# A nanobody against a Sen15 domain, substitution by substitution

The starting design was a 116-residue nanobody (VHH) modelled against a tRNA-splicing endonuclease subunit Sen15 domain-containing protein from Agaricomycetes. Its CDR2 lay alongside a target strand, while CDR1 and CDR3 met a neighbouring surface. Every structure and outcome here was computed, and none was tested by experiment.

Target: MFTPATHPSAEILAPLLSKYPATSSSLFQVYNDVRYAQSWTDVQVVDLGERGAVKGKRSDTDEDEPETSYVVPCRISETISFSWIQEAFSALDGPEAVYLGITADDSSVVYYKLSKGIVKPPL

Starting design: QLQLVESGGGLVQAGGSMRLSCAASGSIINDWMGWHRQAPGKQRELVAAILLELQLLDDSVKGRFTISRDNTKNTVYLQMNSLKVEDTAVYYCARTDLSSGGSIYWGQGTQVTVSS

Folding the sequences together gives this model.
Amino acid sequence: MFTPATHPSAEILAPLLSKYPATSSSLFQVYNDVRYAQSWTDVQVVDLGERGAVKGKRSDTDEDEPETSYVVPCRISETISFSWIQEAFSALDGPEAVYLGITADDSSVVYYKLSKGIVKPPL
Amino acid sequence: QLQLVESGGGLVQAGGSMRLSCAASGSIINDWMGWHRQAPGKQRELVAAILLELQLLDDSVKGRFTISRDNTKNTVYLQMNSLKVEDTAVYYCARTDLSSGGSIYWGQGTQVTVSS
Repeated sequence: MFTPATHPSAEILAPLLSKYPATSSSLFQVYNDVRYAQSWTDVQVVDLGERGAVKGKRSDTDEDEPETSYVVPCRISETISFSWIQEAFSALDGPEAVYLGITADDSSVVYYKLSKGIVKPPL
Repeated sequence: QLQLVESGGGLVQAGGSMRLSCAASGSIINDWMGWHRQAPGKQRELVAAILLELQLLDDSVKGRFTISRDNTKNTVYLQMNSLKVEDTAVYYCARTDLSSGGSIYWGQGTQVTVSS
């Protein structure tokens, strides 16, 4: 049984966990979920400038080289803004979509897809 | 079909507070529920949204407004503090789909007027 301090991923996450302690638990949970539970490949951490994020290639597609997917971790109790979403897209070099990895205290992660350009819903 | 009914609007002095309620006819647990507003001569804009407990707030209201929900009553609340004349608008409750830019179910709206 791994704890956060002894988990194999602790070393790869350590720089961003120490740099952004307020979001460290959500980054840890998202990284381990995509890396070990979802079995994504080429999983890397990304520094967004105010928190860490995760990128990688999904394993549940037929494609030989699936496109890179991005997950921005956040706690379920957080307050976010439209400008925060826009900055996340910009920091990730404008992908067509980003997933919010919404983490809860019970270690569950809910993923919600945000498409580029949806900041202002249609009338 | 989901029905949304807003209440709580009215006249308030600048600097005051007001709480809007949105009662839904069905479950809202796994939906983005939001508040939009439309000032005279302007386009309708999303002000706040909530998914589970995660709050999304427009920058112009961050620190002043709070969005919350009571799932046992299928009700979403918008708490508005430190109100400004610029907050004057018709406020609409909506089910908002942020994943696809898709369908929005609207309430009829409630007027909020902030006097100086």

Numbering is sequential along each chain and follows no antibody scheme. Binder L54, Q55 and L57 paired their backbones with target I76, E78 and I80, and binder L56 rested against target I80, F82 and I85. Binder W32, L51, L98 and S99 gathered around target Y112. From the framework, H36 and L46 reached target P121, and D59 hydrogen-bonded to target S81 and S83.

## CDR1 and its neighbouring loops

Trial 1 was W32->L/L57->Y. Binder W32 had packed against target Y112 and hydrogen-bonded to it, while L57 had touched target T79 and paired with I80. The variant scored far below its parent, the best design so far. It could not be placed reliably on the target, so no contacts show whether one substitution or the combination was responsible.

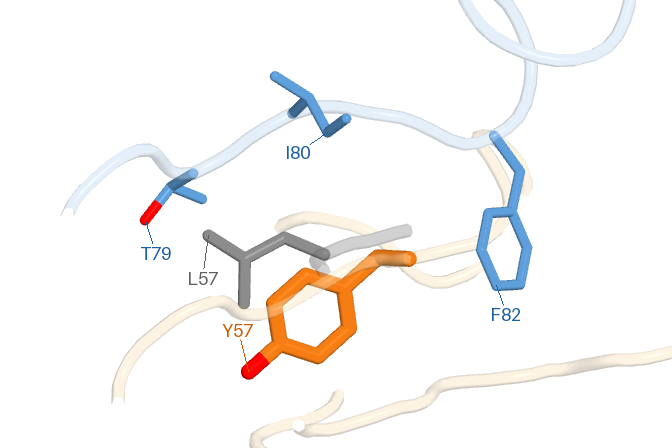
L57->Y beside target T79, I80 and F82, with the old side chain gray, the new one orange and target residues blue. Only one of the repeated predictions is pictured each time, with dashes for its possible hydrogen bonds; only those that persist from model to model count as bonds in the text.

Trial 2, W32->S/L54->F, changed the tryptophan on target Y112 and a leucine nestled among target C74, E78, I80 and I102. Computed binding went down. Binder S32 still touched Y112 but made no hydrogen bond. F54 reached target L100 but lost the backbone bond to I76, and binder L56 left target I80. The larger ring may have disturbed the strand pairing, though its effect was not isolated.

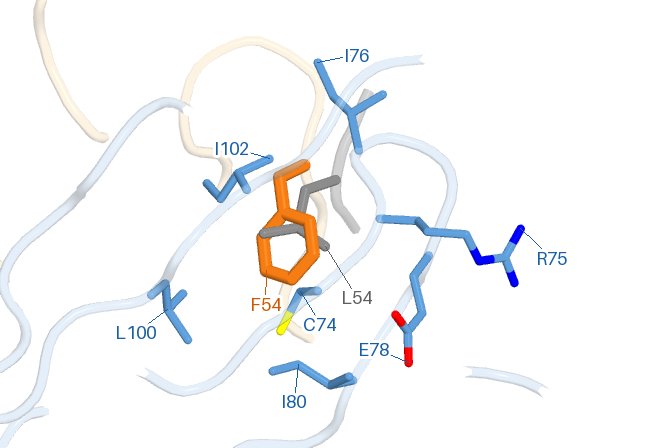
L54->F among target C74, I76, E78, I80, L100 and I102.

In trial 3, W32->L/S99->A replaced residues that had both leaned on target Y112, with the S99 backbone also bonded to target Y112 and S115. The result scored below the parent. Binder L32 only grazed target I118, A99 had no lasting contact, and L98 lost its backbone bond to Y112. New packing elsewhere, including binder A49 on target F82, apparently did not make up for a looser CDR3.

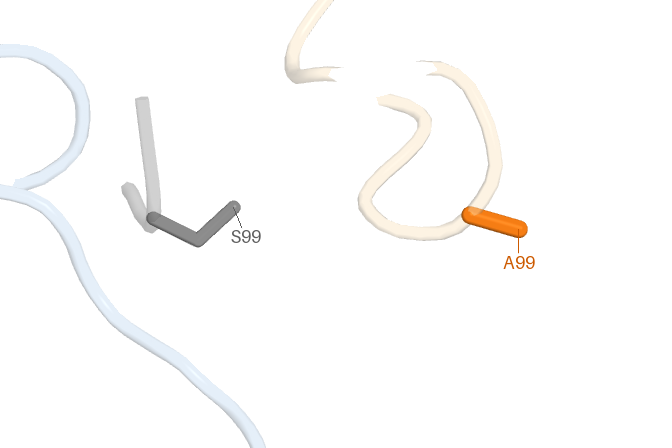
S99->A with the old binder laid onto the new pose and no target residue near enough to draw.

## The CDR2 strand and the CDR3 tip

Trial 4 combined E53->D/L56->Y/S100->D. Binder E53 had touched target I76, L56 had sat against target I80, F82 and I85, and S100 had no regular partner. Computed binding fell sharply, and no dependable pose emerged. Tyrosine may be too bulky or polar for that hydrophobic patch, but the aspartates could also have contributed.

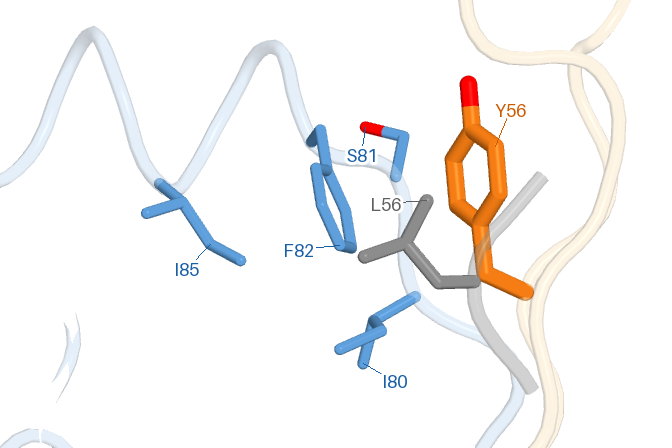
L56->Y beside target I80, S81, F82 and I85.

Trial 5, S100->G/G102->F, altered the CDR3 tip, where S100 had been free of steady contact and G102 had brushed target P122. It scored far below the parent, with its position on the target uncertain. The sparse original contacts do not explain this, although moving a glycine can change which shapes a loop adopts.

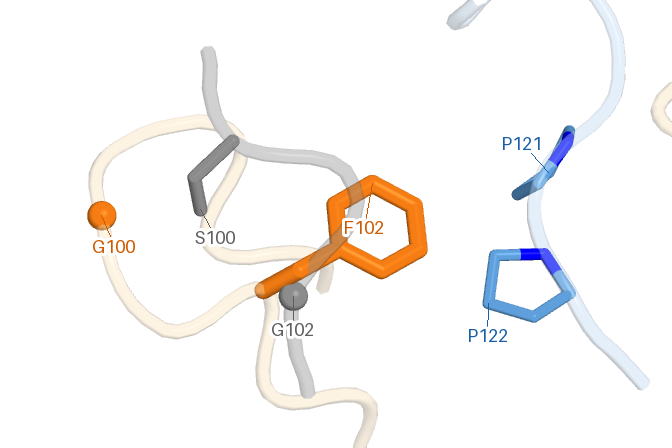
S100->G/G102->F near target P121 and P122, with the variant laid onto the parent's pose.

Trial 6 made L56->Y/L57->I, at leucines that had faced the target's I80, F82 and I85 patch and its T79, respectively. Computed binding dropped steeply, leaving no trustworthy complex to inspect. Together with trial 4, this cast suspicion on Y56, though it was never tried alone.

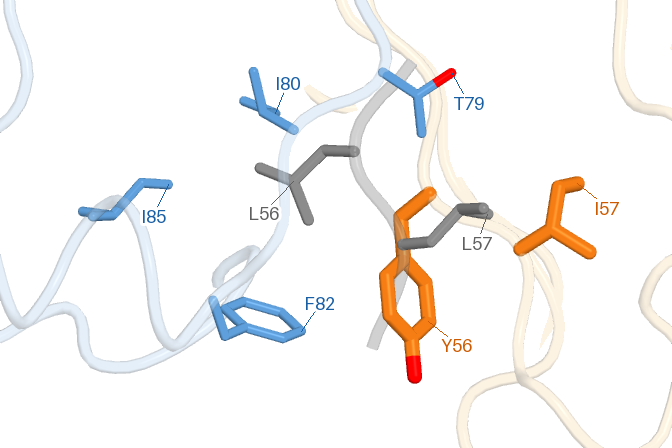
L56->Y/L57->I with target T79, I80, F82 and I85.

In trial 7, L57->W/G101->E replaced the leucine on target T79 and a glycine that had skimmed target I118 and P122. The variant scored well below the parent and had no clear placement. A large ring on the paired strand or a charge in CDR3 could each have been the cause.

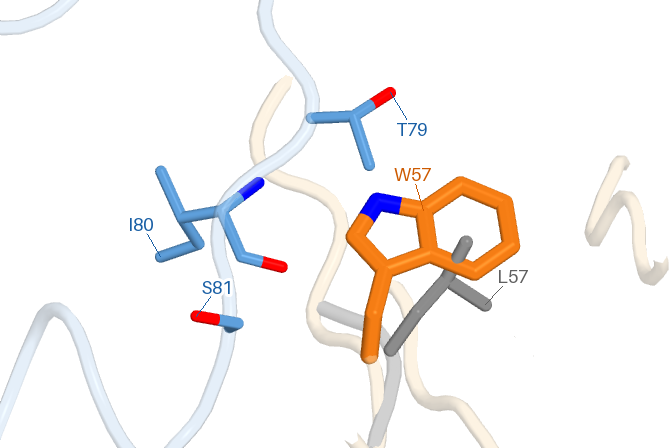
L57->W beside target T79, I80 and S81, with the variant laid onto the parent's pose.

Trial 8 was Q55->G/S99->Y. Binder Q55 had paired with the backbone of target E78 and I80 and lain against T79, while S99 had bonded to target Y112 and S115. Computed binding went down a long way, and the pose was unresolved. Glycine generally favors strands poorly and may have loosened the pairing, or tyrosine may have crowded CDR3.

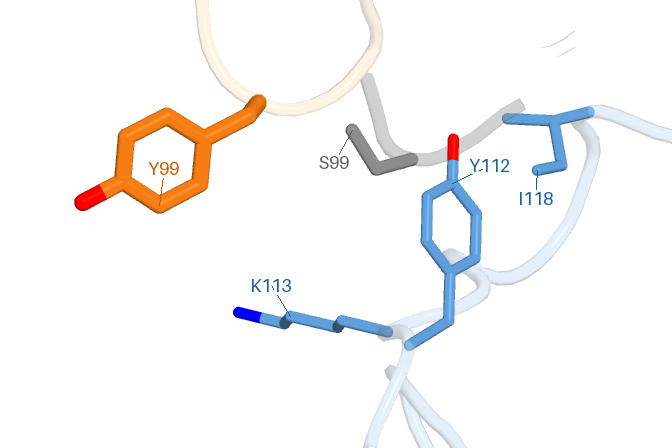
S99->Y near target Y112, K113 and I118, with the variant laid onto the parent's pose.

Trial 9, Q55->I/S99->E, changed the same residues beside target T79 and Y112. This too scored far below the parent, without a reliable pose. Isoleucine suits strands, so flexibility alone seems unlikely to explain both results. The original glutamine, the small serine or both probably mattered.

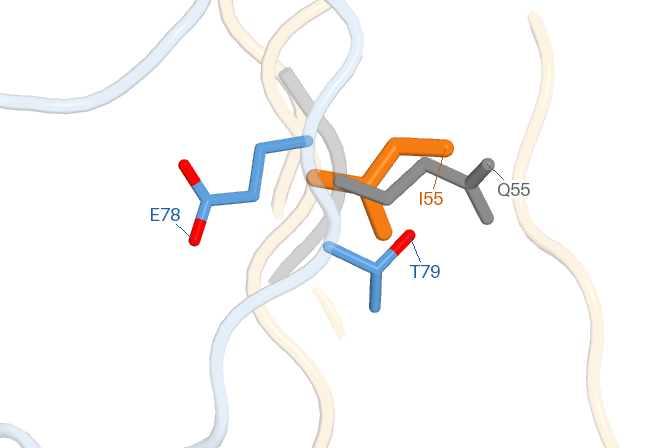
Q55->I beside target E78 and T79.

## Around target Y112 and S115

Trial 10 introduced S100->R/G101->D, where the serine had lacked a stable contact and the glycine had lightly met target I118 and P122. Computed binding declined. Binder R100 only brushed target S115, D101 found no partner, and L98 lost its backbone bond to target Y112. The charges seem to have shifted the loop while offering little in return.

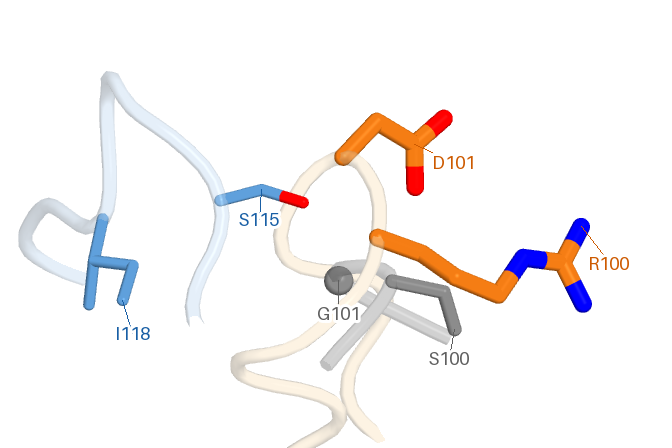
S100->R/G101->D near target S115 and I118.

Trial 11 was W32->L/L98->Q. Both old residues had packed against and hydrogen-bonded to target Y112, and L98 had also touched I118. The variant scored above the parent and replaced it. Binder L32 now lay against target Y112 and I118, while Q98 touched Y112 and K113 and bonded to the K113 backbone. Binder L51 and L52 gained target I102 and V110, respectively, although S99 lost some of its contacts. Since L32 had also appeared in two poorer variants, the gain probably came from glutamine's polar reach or from the pair together.

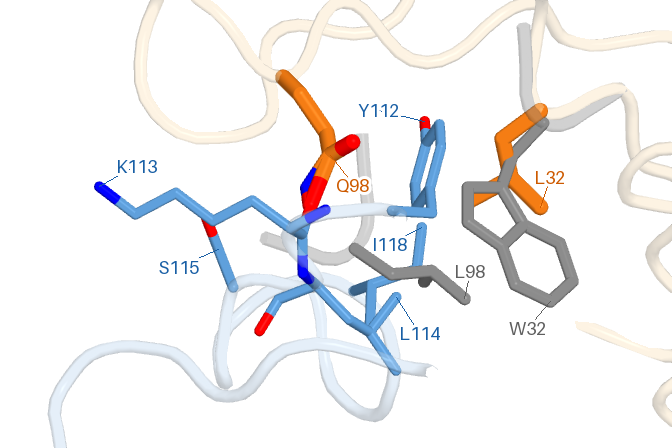
W32->L/L98->Q with target Y112, K113 and I118, the old binder laid onto the new pose.

Trial 12 added L56->M/G102->Q. The leucine had occupied the patch of target I80, F82 and I85, and the glycine had no persistent contact in this parent. Computed binding went up, and both substitutions were kept. Binder M56 held the same patch, while Q102 touched and hydrogen-bonded to target S115. Methionine's flexible, nonpolar chain may have fitted better, or the new polar contact may have helped.

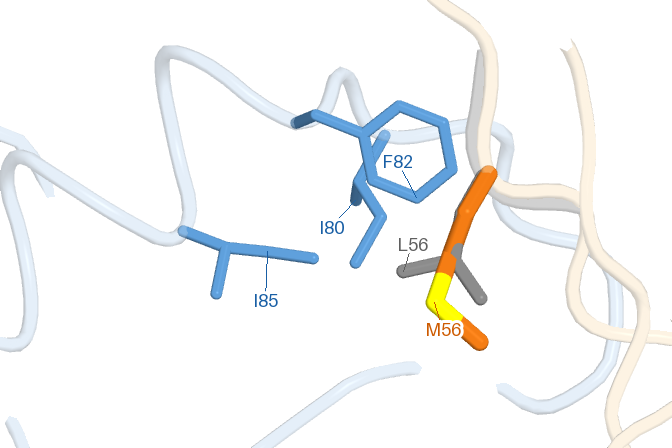
L56->M against target I80, F82 and I85.

## Along target I76 to F82

In trial 13, A49->V/L57->F changed an alanine touching target F82 and the leucine on T79, whose backbone now paired with both I80 and F82. It scored below the parent. The new residues kept those contacts, but binder L52, L54 and Q55 lost their packing against target I102, I80 and T79, respectively. The added bulk may have nudged the rest of CDR2 out of place.

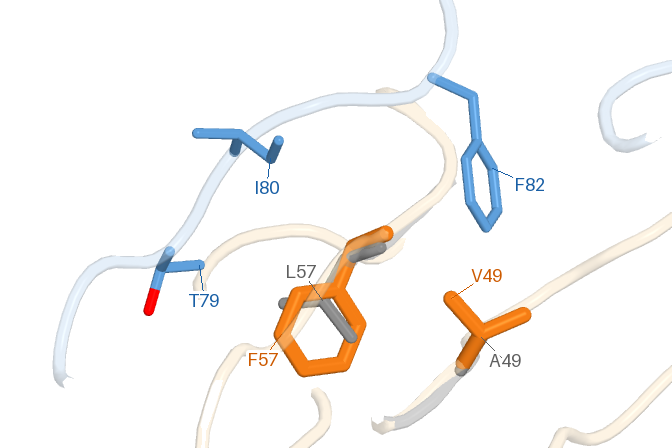
A49->V/L57->F beside target T79, I80 and F82.

Trial 14 made N30->G/E53->G/L57->Y. Binder N30 had grazed target Y112, E53 had rested on I76, and L57 had lain over T79. Computed binding rose, making this the new parent. Y57 preserved the leucine's packing and backbone bonds, both glycines touched the target only lightly, and binder T96 gained a backbone bond to target Y112. The glycines may have let the loops settle. Y57 had also been part of trial 1, so its value probably depended on its company, if it contributed at all.

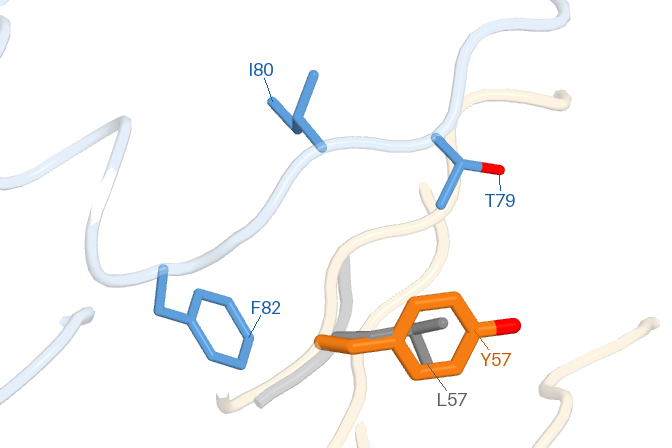
L57->Y alongside target T79, I80 and F82.

Trial 15 was G53->R/M56->V/D97->Y. Binder G53 had skimmed target I76, S77 and E78, M56 had filled the patch around F82, and D97 had no steady partner. The variant scored far below the parent. R53 packed against I76, V56 kept methionine's partners, and Y97 remained unengaged. Binder A49 and L52 lost target F82 and I102, hinting at a shifted CDR2, but contacts were gained elsewhere and the size of the drop is unexplained.

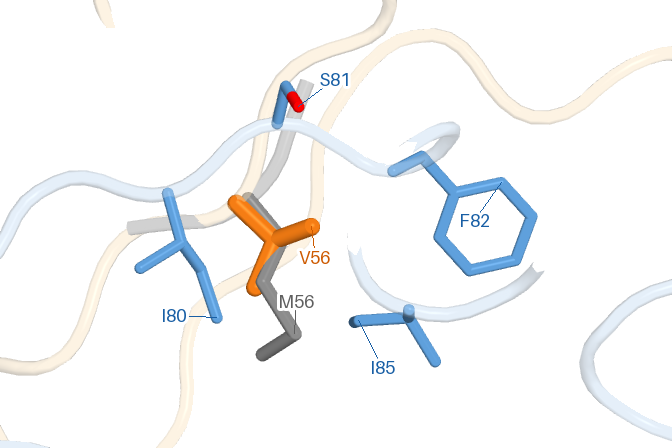
M56->V beside target I80, S81, F82 and I85.

## The hydrophobic face under CDR2 and CDR3

Trial 16, L51->F/Q98->F, replaced a leucine on target I102 and Y112 and a glutamine that by now touched only Y112. Computed binding was essentially unchanged, and the parent stayed. Binder F51 added target V110, while F98 added F82, L114 and I118 and made backbone bonds to Y112 and S115. However, binder L52 lost target I102, M56 lost I85, and T96 lost its bond to Y112. The gains and losses may have cancelled.

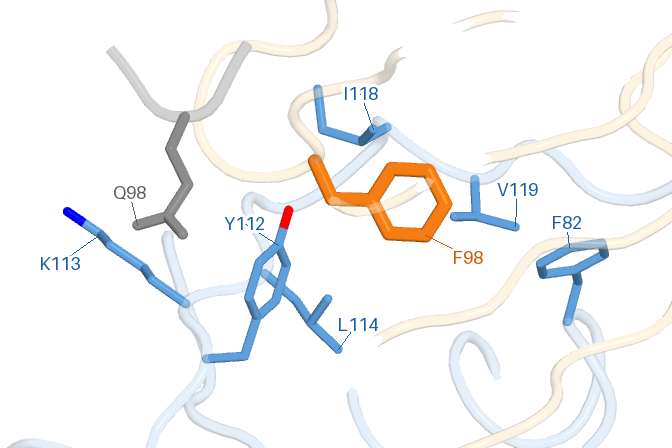
Q98->F among target F82, Y112, L114 and I118, with the old binder laid onto the new pose.

In trial 17, L54->W/D97->T changed the leucine among target C74, E78, I80 and I102, along with the unengaged aspartate. Computed binding went down sharply. Binder W54 kept the backbone bond to target I76 and reached L100 but lost E78 and I102, and T97 scarcely met target Y112. As with phenylalanine in trial 2, an aromatic ring seemed to fit this pocket less well than leucine.

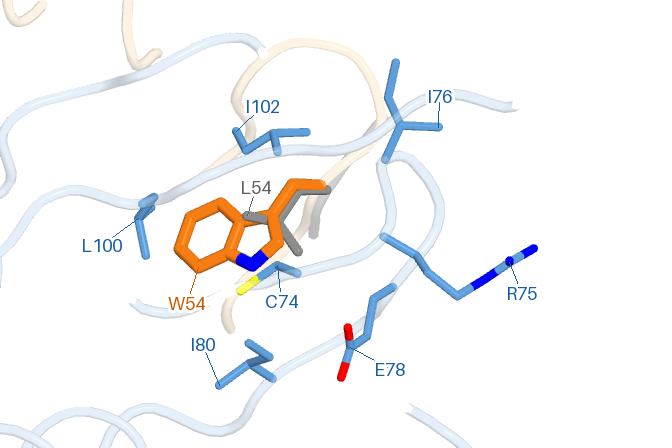
L54->W among target C74, I76, E78, I80, L100 and I102.

Trial 18 made Q98->L/S103->P, where the glutamine had rested on target Y112 and the serine had no lasting contact. It scored below the parent. Binder L98 still touched Y112, and P103 reached target P121. The contacts do not account for the decline, though proline may have constrained CDR3 unfavorably.

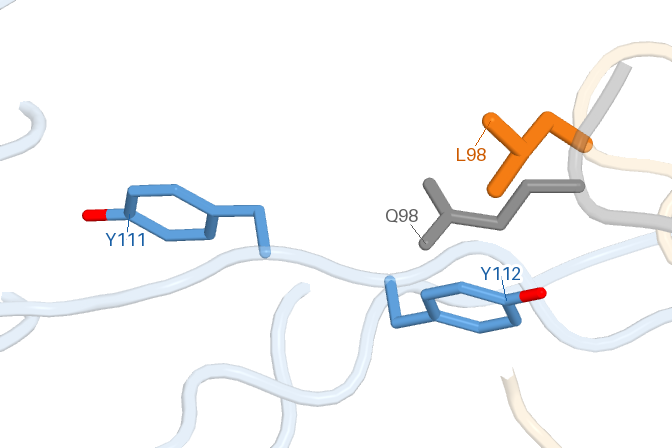
Q98->L beside target Y111 and Y112.

Trial 19 was G53->V/Q55->L. The glycine had hovered near target I76, and the glutamine had paired with E78 and I80 while touching T79. Computed binding fell a long way. Binder V53 packed against I76, but L55 kept only the I80 bond, and binder L52 came away from target I76, I102 and V110. This end of CDR2 had probably begun to peel off.

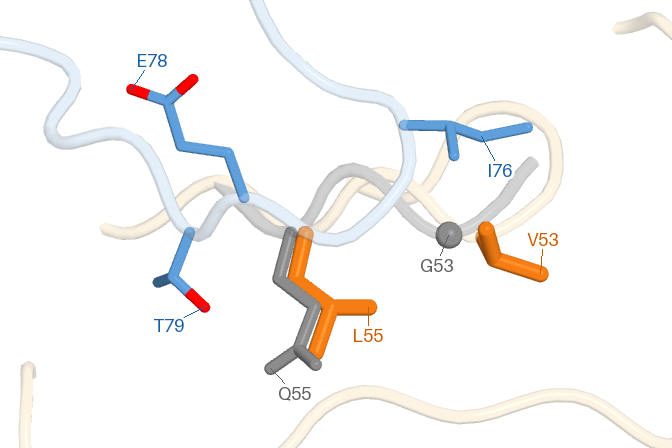
G53->V/Q55->L beside target I76, E78 and T79.

## The whole interface

The best design came from trial 14. It carried N30->G/W32->L/E53->G/L56->M/L57->Y/L98->Q/G102->Q, scored far above the start and had a confidently predicted interface.

Final design: QLQLVESGGGLVQAGGSMRLSCAASGSIIGDLMGWHRQAPGKQRELVAAILLGLQMYDDSVKGRFTISRDNTKNTVYLQMNSLKVEDTAVYYCARTDQSSGQSIYWGQGTQVTVSS

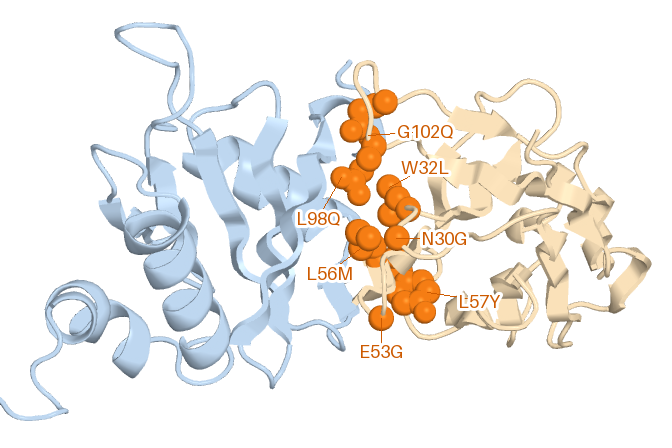
The final complex, with the target pale blue, the binder pale orange and side chains that differ from the start as orange spheres.

The predictions favor a binder whose CDR2 pairs its backbone, at positions 54, 55 and 57, with target I76, E78, I80 and F82. Around that pairing they favor moderately sized nonpolar side chains: leucine at 54 by target C74 and I102, methionine or leucine at 56 against I80, F82 and I85, and leucines at 51 and 52 over I102, V110 and Y112. Binder Q55 and Y57 covered target T79, L46 and A49 met F82, and D59 supplied a hydrogen bond to S83.

Target Y112 was the other anchor. There the predictions favor binder L32 together with Q98, supported by the backbone of T96, with small residues kept at 99 to 101.

Substitutions always came in groups, so the cautions are inferences. The predictions disfavored variants with aromatic rings at binder 54 or 56, replacements of Q55 or S99, larger residues in place of G53, or added charge at the CDR3 tip. Above all, they favor keeping CDR2 seated along the target strand over adding bulk to gain contacts.